Mutating a helical minibinder against SsrA-binding protein

Our starting design is a 93-residue minibinder that lays its second and third helices against bacterial SsrA-binding protein, the partner of tmRNA in rescuing stalled ribosomes. Every structure and binding outcome here is a computed estimate, and none has been measured.

Here is the target: MKKNSPKTALTVNKKAGFNYEIIEKYEAGIKLTGSEVKAAKQGLIRLNGSYASLEYNKANKPIIVLKNCKISKYQKAGYGQDQYNPLRDRELLLNKREIVSLVGKMNSTGLTLVPFSVYTMRRLIKVELALVKGKSKIDKREKIKNRDIDRRLKQRLDY

And here is the starting binder: DEEEIAKLFKEIAILYKLFQKEIKKGNYKKARKIALILMRIAPKLLDIAFKLASESGGDDDEDIENLIQYLFRLQVFFYLMVEYLEEKEKEQQ

Folding the sequences together gives this model.
């Protein structure tokens, strides 16, 4: 039997799709506590206003950090929940080769790194990262205009 | 938040000048430490920029978006410098 891991979305960054042109997507693991895993699987995770930052940890190793991602406190607060910060920085799990590739693309095109979704795959929680370009008012107007032009050209070619 | 952005960019300018001076001297270990400090400043500015983006509407969105793109390029530049200088530092040993 084939091993196909179903994906179940826990949250989607709906506004990012409207505000950003997606250039490329990546899958990353996320380093969560046990209580955060439980909260995320209950859908207590929000991506609005979040982004991914290239940083160095205390050992001076490059990491990708998920910023401004809210994971609400798990309802049945257990040991260690009194000091919980729902907006704490969270390390994303990417290997060195993936970070080097991502950085190379960012260097060539000036892209922004944002999360588009968080989902489960089997027992793992994954983050869909996207390299995106911010949309300006000018870029948004050109996108609408270009779709109209493309539609008219297609109609004429089908003539 | 504009005053904080200006303060952080002044700090970047001062540190970048020192970074360039240490590069010219061949002091790659010190230059790498400065680059790591510069890498810690960029998230402070990104936090402000994304906060402003979440609060804004209308015409200011373009300037905030350009700032965000610039800050990501800054992170990438100093990441590449840290990696390069780590190799140069090993060559001095």
């Amino acid at each position: 039997m084939k091993k196909n891991s179903p994906k179940t979305a826990l949250t989607v960054n709906k506004k990012a799709g409207f505000n950003y042109e997606i250039i490329e997507k990546y899958e990353a693991g996320i380093k969560l506590t046990g209580s955060e895993v439980k909260a995320a699987k209950q859908g207590l995770i929000r991506l609005n206003g979040s982004y991914a930052s290239l940083e160095y940890n205390k050992a001076n190793k490059p990491i990708i950090v998920l910023k401004n991602c809210k994971i609400s406190k798990y309802q049945k607060a257990g040991y260690g929940q009194d000091q919980y910060n729902p907006l704490r920085d969270r390390e994303l799990l990417l290997n060195k080769r993936e970070i080097v590739s991502l950085v190379g693309k960012m260097n060539s095109t000036g892209l922004t790194l944002v999360p588009f979704s968080v989902y489960t795959m089997r027992r793992l929680i994954k983050v869909e990262l996207a390299l995106v370009k911010g949309k300006s008012k000018i870029d948004k107007r050109e996108k609408i205009k270009n779709r109209d032009i493309d539609r008219r050209l297609k109609q004429r070619l089908d003539y | 938040d504009e005053e904080e952005i200006a303060k952080l960019f002044k700090e970047i300018a001062i540190l970048y000048k020192l970074f360039q001076k240490e590069i010219k001297k061949g002091n790659y270990k010190k230059a790498r430490k400065i680059a790591l400090i510069l890498m810690r400043i960029a998230p402070k500015l990104l936090d402000i920029a994304f906060k402003l983006a979440s609060e804004s509407g209308g015409d200011d969105d373009e300037d905030i978006e350009n700032l965000i793109q610039y800050l990501f390029r800054l992170q990438v530049f100093f990441y590449l410098m840290v990696e390069y200088l780590e190799e140069k530092e090993k060559e001095q040993q």

The binder's helix 2 follows a target strand running from Y51 to Y56, using L36, M39, P43, L46, D47 and F50. Helix 3, from F72 to E83, spans that same strand and a neighboring target helix bearing V103, M106 and N107. We compare each variant with the reference, meaning the best design so far, which at first is this one.

1. F50I with L80S, applied to this binder, is predicted to yield a far looser binder of the target. In the reference, the binder's F50 rests against target Y51 and V114, and its L80 against target V103 and N107. The variant has no reliable docked position, so we cannot read new contacts. Both mutations take away nonpolar surface, and this pair alone cannot tell us which matters.

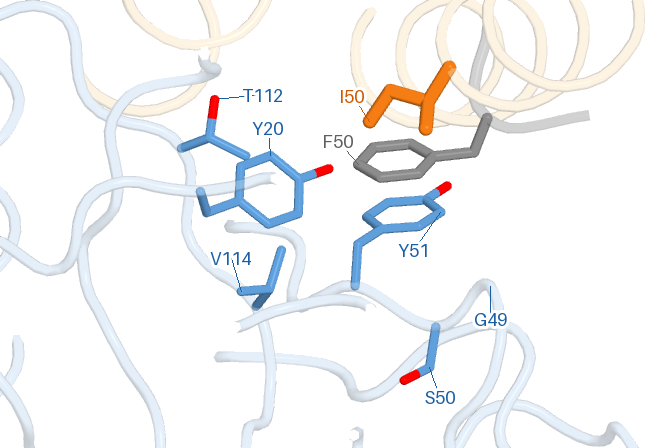
A close-up of F50I near target Y51 and V114, with the old side chain in gray, the new one in orange and target residues in blue. Each close-up shows one of several predicted models, with close polar atoms joined by dashes; the description keeps to bonds found in a majority of the models.

2. Introducing L36F and V82K sharply decreases the predicted affinity. Both binder positions touch target Y56, before and after. But the binder settles differently: its M39 loses target L54 and its F72 loses target L113, while its D47 gains a salt bridge to target K67. Perhaps a bulkier ring or a charged chain beside Y56 disturbs the fit, though we cannot separate the two.

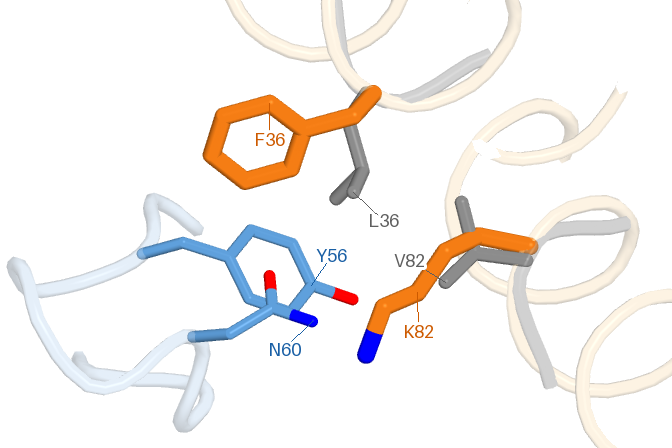
L36F and V82K, with target Y56 and N60.

3. For Q69Y with F72L, the model reports severely impaired binding. The binder's Q69 only grazes target G110, T112 and G134, whereas its F72 nestles among target Y51, M106, T112 and L113. The variant cannot be placed with confidence. Shrinking that well-surrounded ring is the natural suspect, but the new tyrosine could also be responsible.

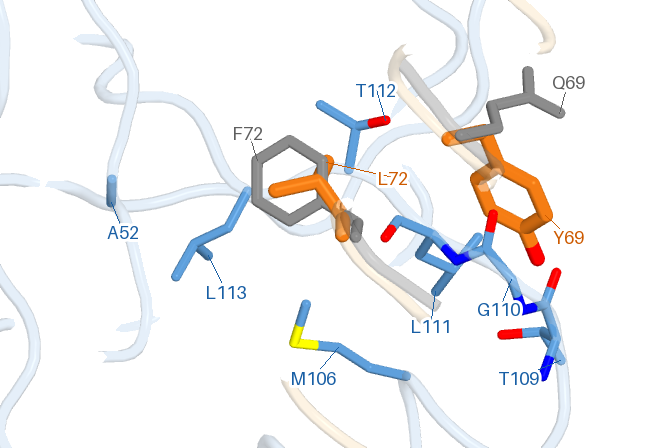
Q69Y and F72L, with target M106, G110, T112 and L113.

4. We now evaluate F50I alone, and the computed call is strongly unfavorable. Again no dependable complex emerges, so this mutation is enough to cause a loss like that in variant 1, without telling us what L80S does. Isoleucine is still hydrophobic, but it is shorter and branches near the backbone. I infer that target Y51 is better served by the reach and flat face of phenylalanine.

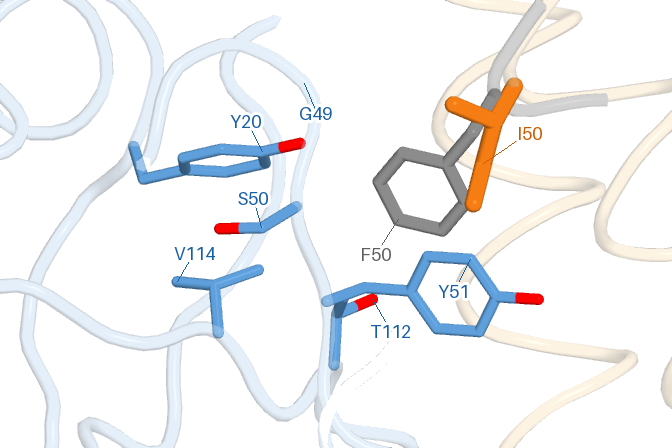
F50I, with target Y51, T112 and V114.

5. Against the target, V82G is expected to make a much worse binder. The binder's V82 leans on target Y56, and glycine keeps no lasting contact. Glycine also tends to destabilize helices, so we may be losing both a nonpolar contact and some order in helix 3. Together with the lysine in variant 2, this suggests that a compact hydrophobic side chain suits the spot.

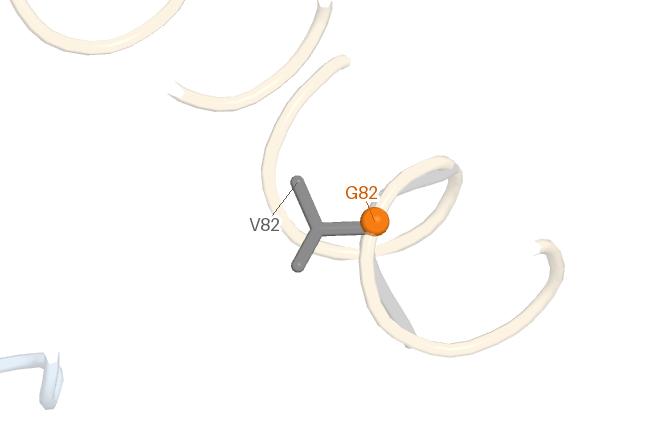
V82G, with no target residue near enough to be drawn.

6. The R73K variant's predicted binding roughly parallels the reference. The binder's arginine lies against target G110; the lysine only brushes G110 and N146, and the binder moves somewhat. The positive charge is retained, and arginine's particular contact seems to contribute little. We keep R73.

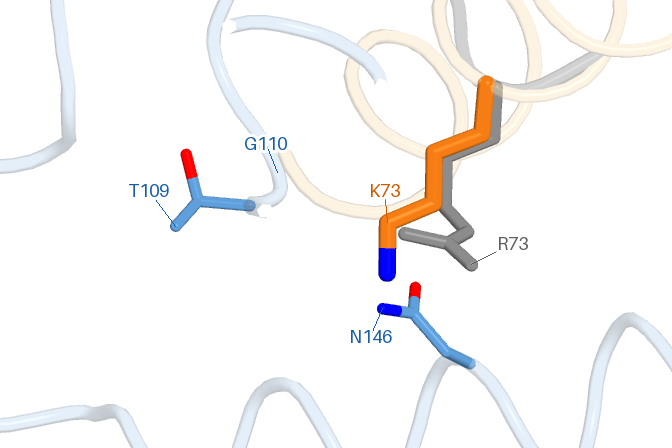
R73K, with target T109, G110 and N146.

7. I68L yields a far looser binder in the prediction. This is a surprise, because the binder's I68 makes only glancing contact with target T112, and leucine is its isomer. Yet the variant finds no trustworthy position on the target. The contacts do not explain this, although side-chain shape might affect how the binder's own helices fit together.

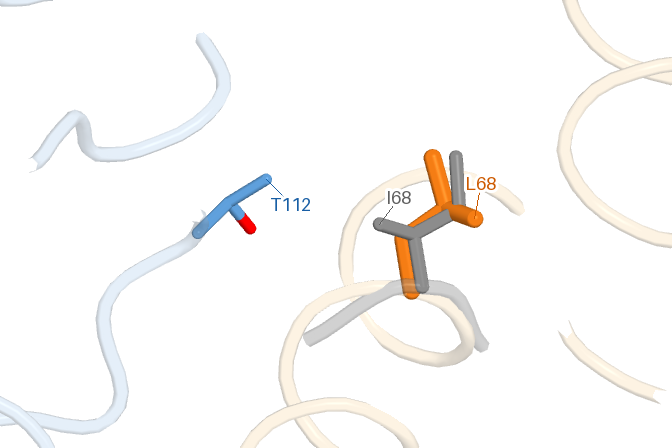
I68L, with target T112.

8. Introducing E65F and F72L greatly lowers the modelled affinity. The binder's E65 sits at the fringe, just reaching target Y20 and K135, while F72 again gives up the ring that meets target Y51, M106, T112 and L113. The docking is too uncertain to interpret. Two different pairs containing F72L have now fared badly, which strengthens our suspicion without isolating that mutation.

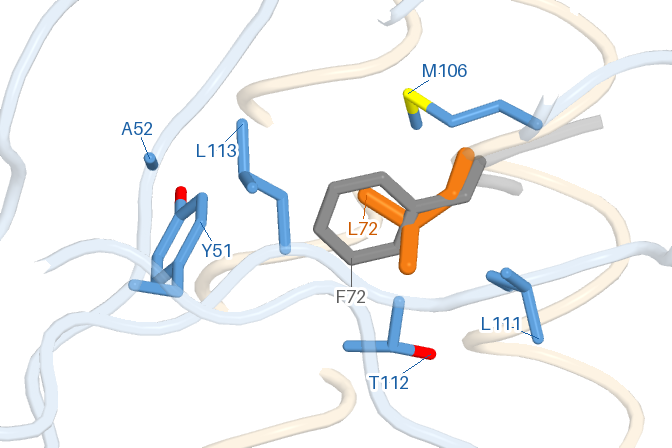
F72L, with target Y51, M106, T112 and L113.

9. For Y79F, the model reports improved binding. The binder's tyrosine touches target L54, Y56, P62 and V103. Phenylalanine keeps Y56, P62 and V103, leaves L54, and reaches I99 and V100 on the target helix. Removing the hydroxyl plausibly lets the ring settle into these largely nonpolar surroundings.

The whole binder adjusts too. Its L36 meets target N60, its Y70 meets target L153, and its D47 forms a salt bridge with target K67, while its F72 lets go of target M106 and L113. That salt bridge also appeared in variant 2, so it is no guarantee of a gain. Y79F is carried forward as our new reference.

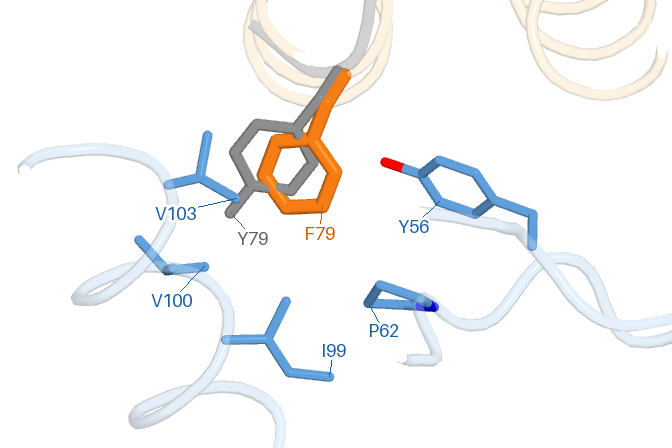
Y79F, with target Y56, P62, I99, V100 and V103.

10. Next we evaluate V76M, and the predicted effect is strongly unfavorable. Valine and methionine both contact target M106 and N107. However, the binder is displaced, and its E62 and Y70 lose target I138 and L153, respectively. The longer chain may not fit where valine does, pushing the binder away from contacts elsewhere.

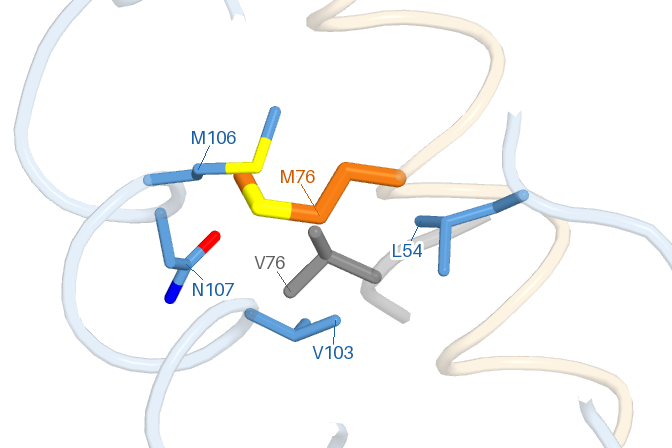
V76M, with target V103, M106 and N107.

11. Against the target, G58E with E83L makes for a better binder by prediction. Binder position 58 is in a loop and has no persistent target contact with either residue. The binder's E83 has a hydrogen bond to target Y56 and, in the current reference, a salt bridge to target K96. Leucine trades these for nonpolar contact with target V100.

As the binder repositions, its F79 leaves V100 and gains a backbone hydrogen bond to target Y56, and its E62 loses target I138. Covering V100 with leucine is an attractive explanation, since exposed polar pairs must compete with water, but the loop mutation may contribute too. Both mutations join Y79F in the reference.

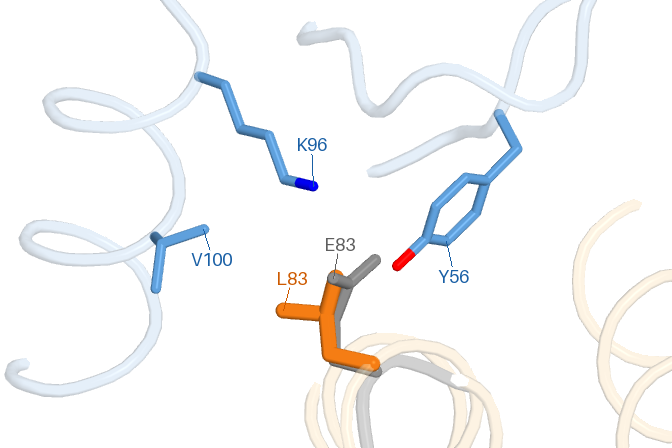
E83L, with target Y56, K96 and V100.

12. The variant with P43W and Q75Y is predicted to underperform the reference by a wide margin. The binder's P43 lies against target E55 and has a backbone hydrogen bond to target Y51. Its Q75 touches target L54 and hydrogen-bonds to S53 and the L54 backbone. No credible complex remains after the mutations. Either large ring could crowd the strand, and tyrosine cannot reproduce the bonding of a glutamine amide.

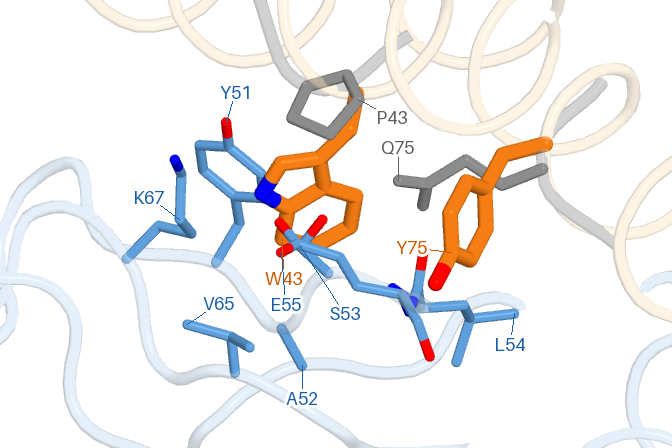
P43W and Q75Y, with target Y51, S53, L54 and E55.

13. P43D with L46Y, applied to the reference, yields a much looser binder in the model. The binder's P43 and L46 both meet target Y51, and P43 also adjoins target E55. We get no reliable arrangement for the variant. Aspartate could be repelled by E55, or tyrosine could be too large for the space beside Y51; either remains possible.

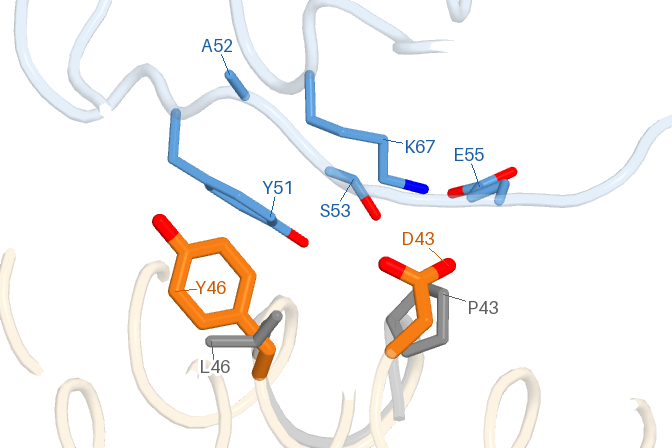
P43D and L46Y, with target Y51, S53 and E55.

14. Introducing S54A leaves the predicted affinity essentially unchanged. This is the binder's residue 54, in helix 2, and neither serine nor alanine holds a consistent contact with the target. Alanine generally favors helices, but no binding benefit shows here, so we keep the serine.

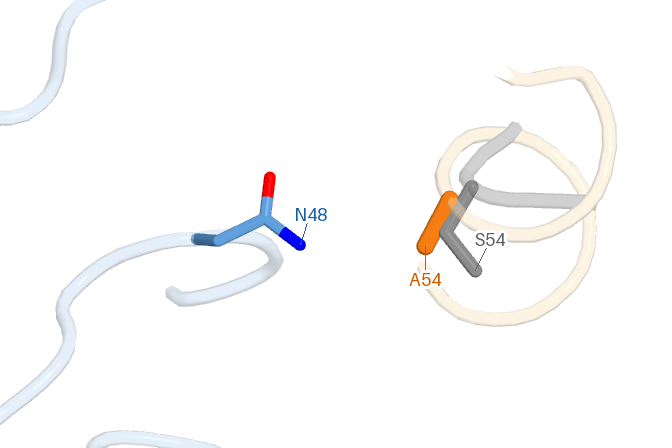
S54A, with target N48.

15. For Q69K, the model reports binding that is about the same. In the current reference the binder's Q69 has no sustained target contact, and the lysine finds none either. The position appears to tolerate a flexible, charged side chain, which does not settle what the tyrosine did in variant 3. The reference stands.

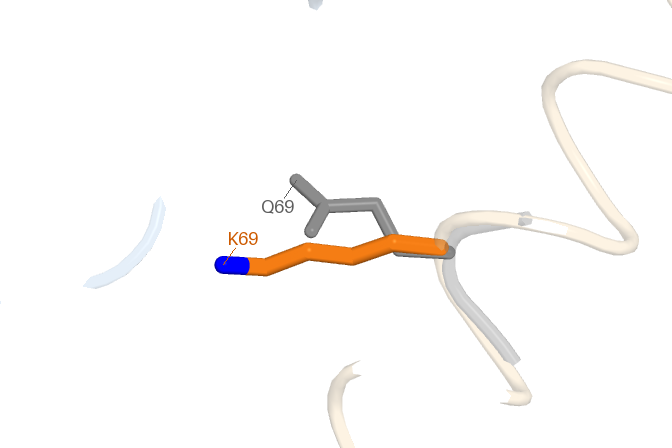
Q69K, with no target residue within drawing range.

16. We evaluate F50E with L80Q, and the computed verdict is strongly unfavorable. The binder's F50 covers target Y51, and its L80 sits against target V103 and N107. With polar residues at both positions, the model cannot dock the binder convincingly. Losing the F50 ring could suffice, given variant 4, so the importance of L80 remains unresolved.

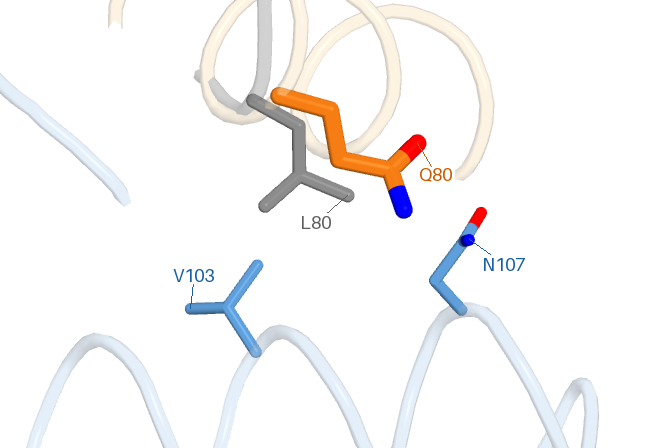
L80Q, with target V103 and N107.

17. Against the target, P43I with F79W is expected to make a worse binder. Isoleucine at binder position 43 keeps the backbone bond to target Y51 and the contact with E55, and adds S53. Tryptophan retains target Y56, P62 and V103, gains L54 and E55, including a hydrogen bond to the E55 backbone, and loses I99.

The binder shifts, so its A53 makes a backbone hydrogen bond to target K15 and its F72 regains target M106 and L113. Meanwhile, its Q75 loses the hydrogen bond to target S53, and its L83 leaves target V100. New contacts evidently need not repay lost ones. Like the original tyrosine, tryptophan touches L54 and misses I99, hinting that phenylalanine fits best, though P43I may share the blame.

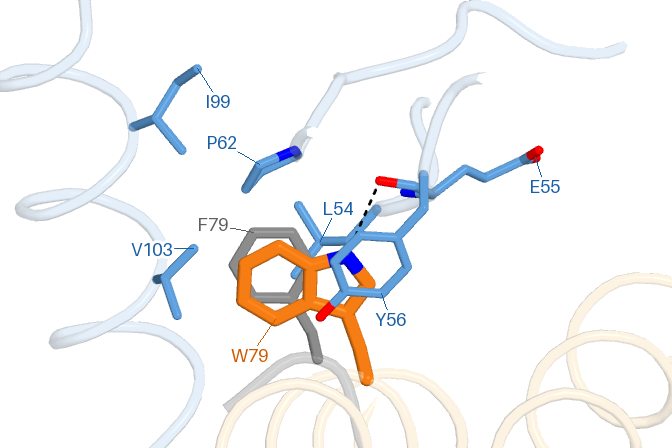
F79W, with target L54, E55, Y56, P62, I99 and V103.

18. The M39F variant's modelled binding falls far below that of the reference. The binder's methionine lies across target L54 and Y56. Phenylalanine keeps both and adds E55, and the binder's F79 picks up target L54. These contacts do not account for the loss. Possibly a rigid ring fits poorly where a flexible methionine can adapt.

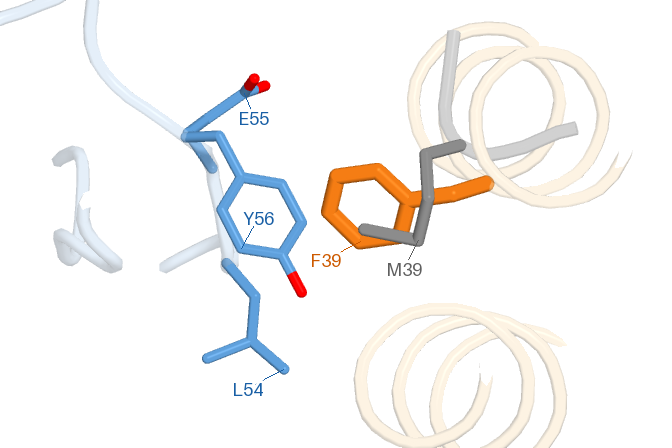
M39F, with target L54, E55 and Y56.

The best design overall is therefore variant 11, carrying G58E, Y79F and E83L. It is predicted to bind better than the start, and its interface is modelled with confidence.

Here is its sequence: DEEEIAKLFKEIAILYKLFQKEIKKGNYKKARKIALILMRIAPKLLDIAFKLASESGEDDDEDIENLIQYLFRLQVFFFLMVLYLEEKEKEQQ

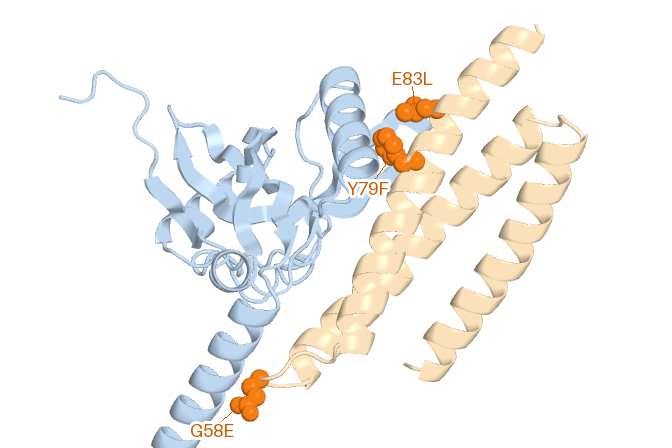
The final complex, with the target in pale blue, the binder in pale orange and the side chains of G58E, Y79F and E83L as orange spheres.

So what does this target want? The predictions favor closely fitted, mostly nonpolar side chains along its Y51 to Y56 strand and the adjacent helix. The clearest evidence comes from single mutations in the binder: phenylalanine at 50 against target Y51, phenylalanine at 79 among target Y56, P62, I99 and V103, flexible methionine at 39 across target L54 and Y56, and compact valines at 76, by target M106 and N107, and at 82, by target Y56. Isoleucine is also preferred to leucine at binder position 68, for unclear reasons.

With less certainty, because they changed only in pairs, the predictions favor the binder's L83 against target V100, alongside E58, and retaining its L36, P43, L46, F72, L80 and the hydrogen-bonding Q75. The binder's D47 bonds to target Y51 and K67, but is never varied. Binder positions 54, 69 and 73 tolerate the modest substitutions tried, without gain.

What the predictions discourage is replacing the F50 ring, stripping the side chain from V82, and adding bulk at M39 or V76. On this surface, a mutation that keeps or even adds contacts can still be a poorer fit.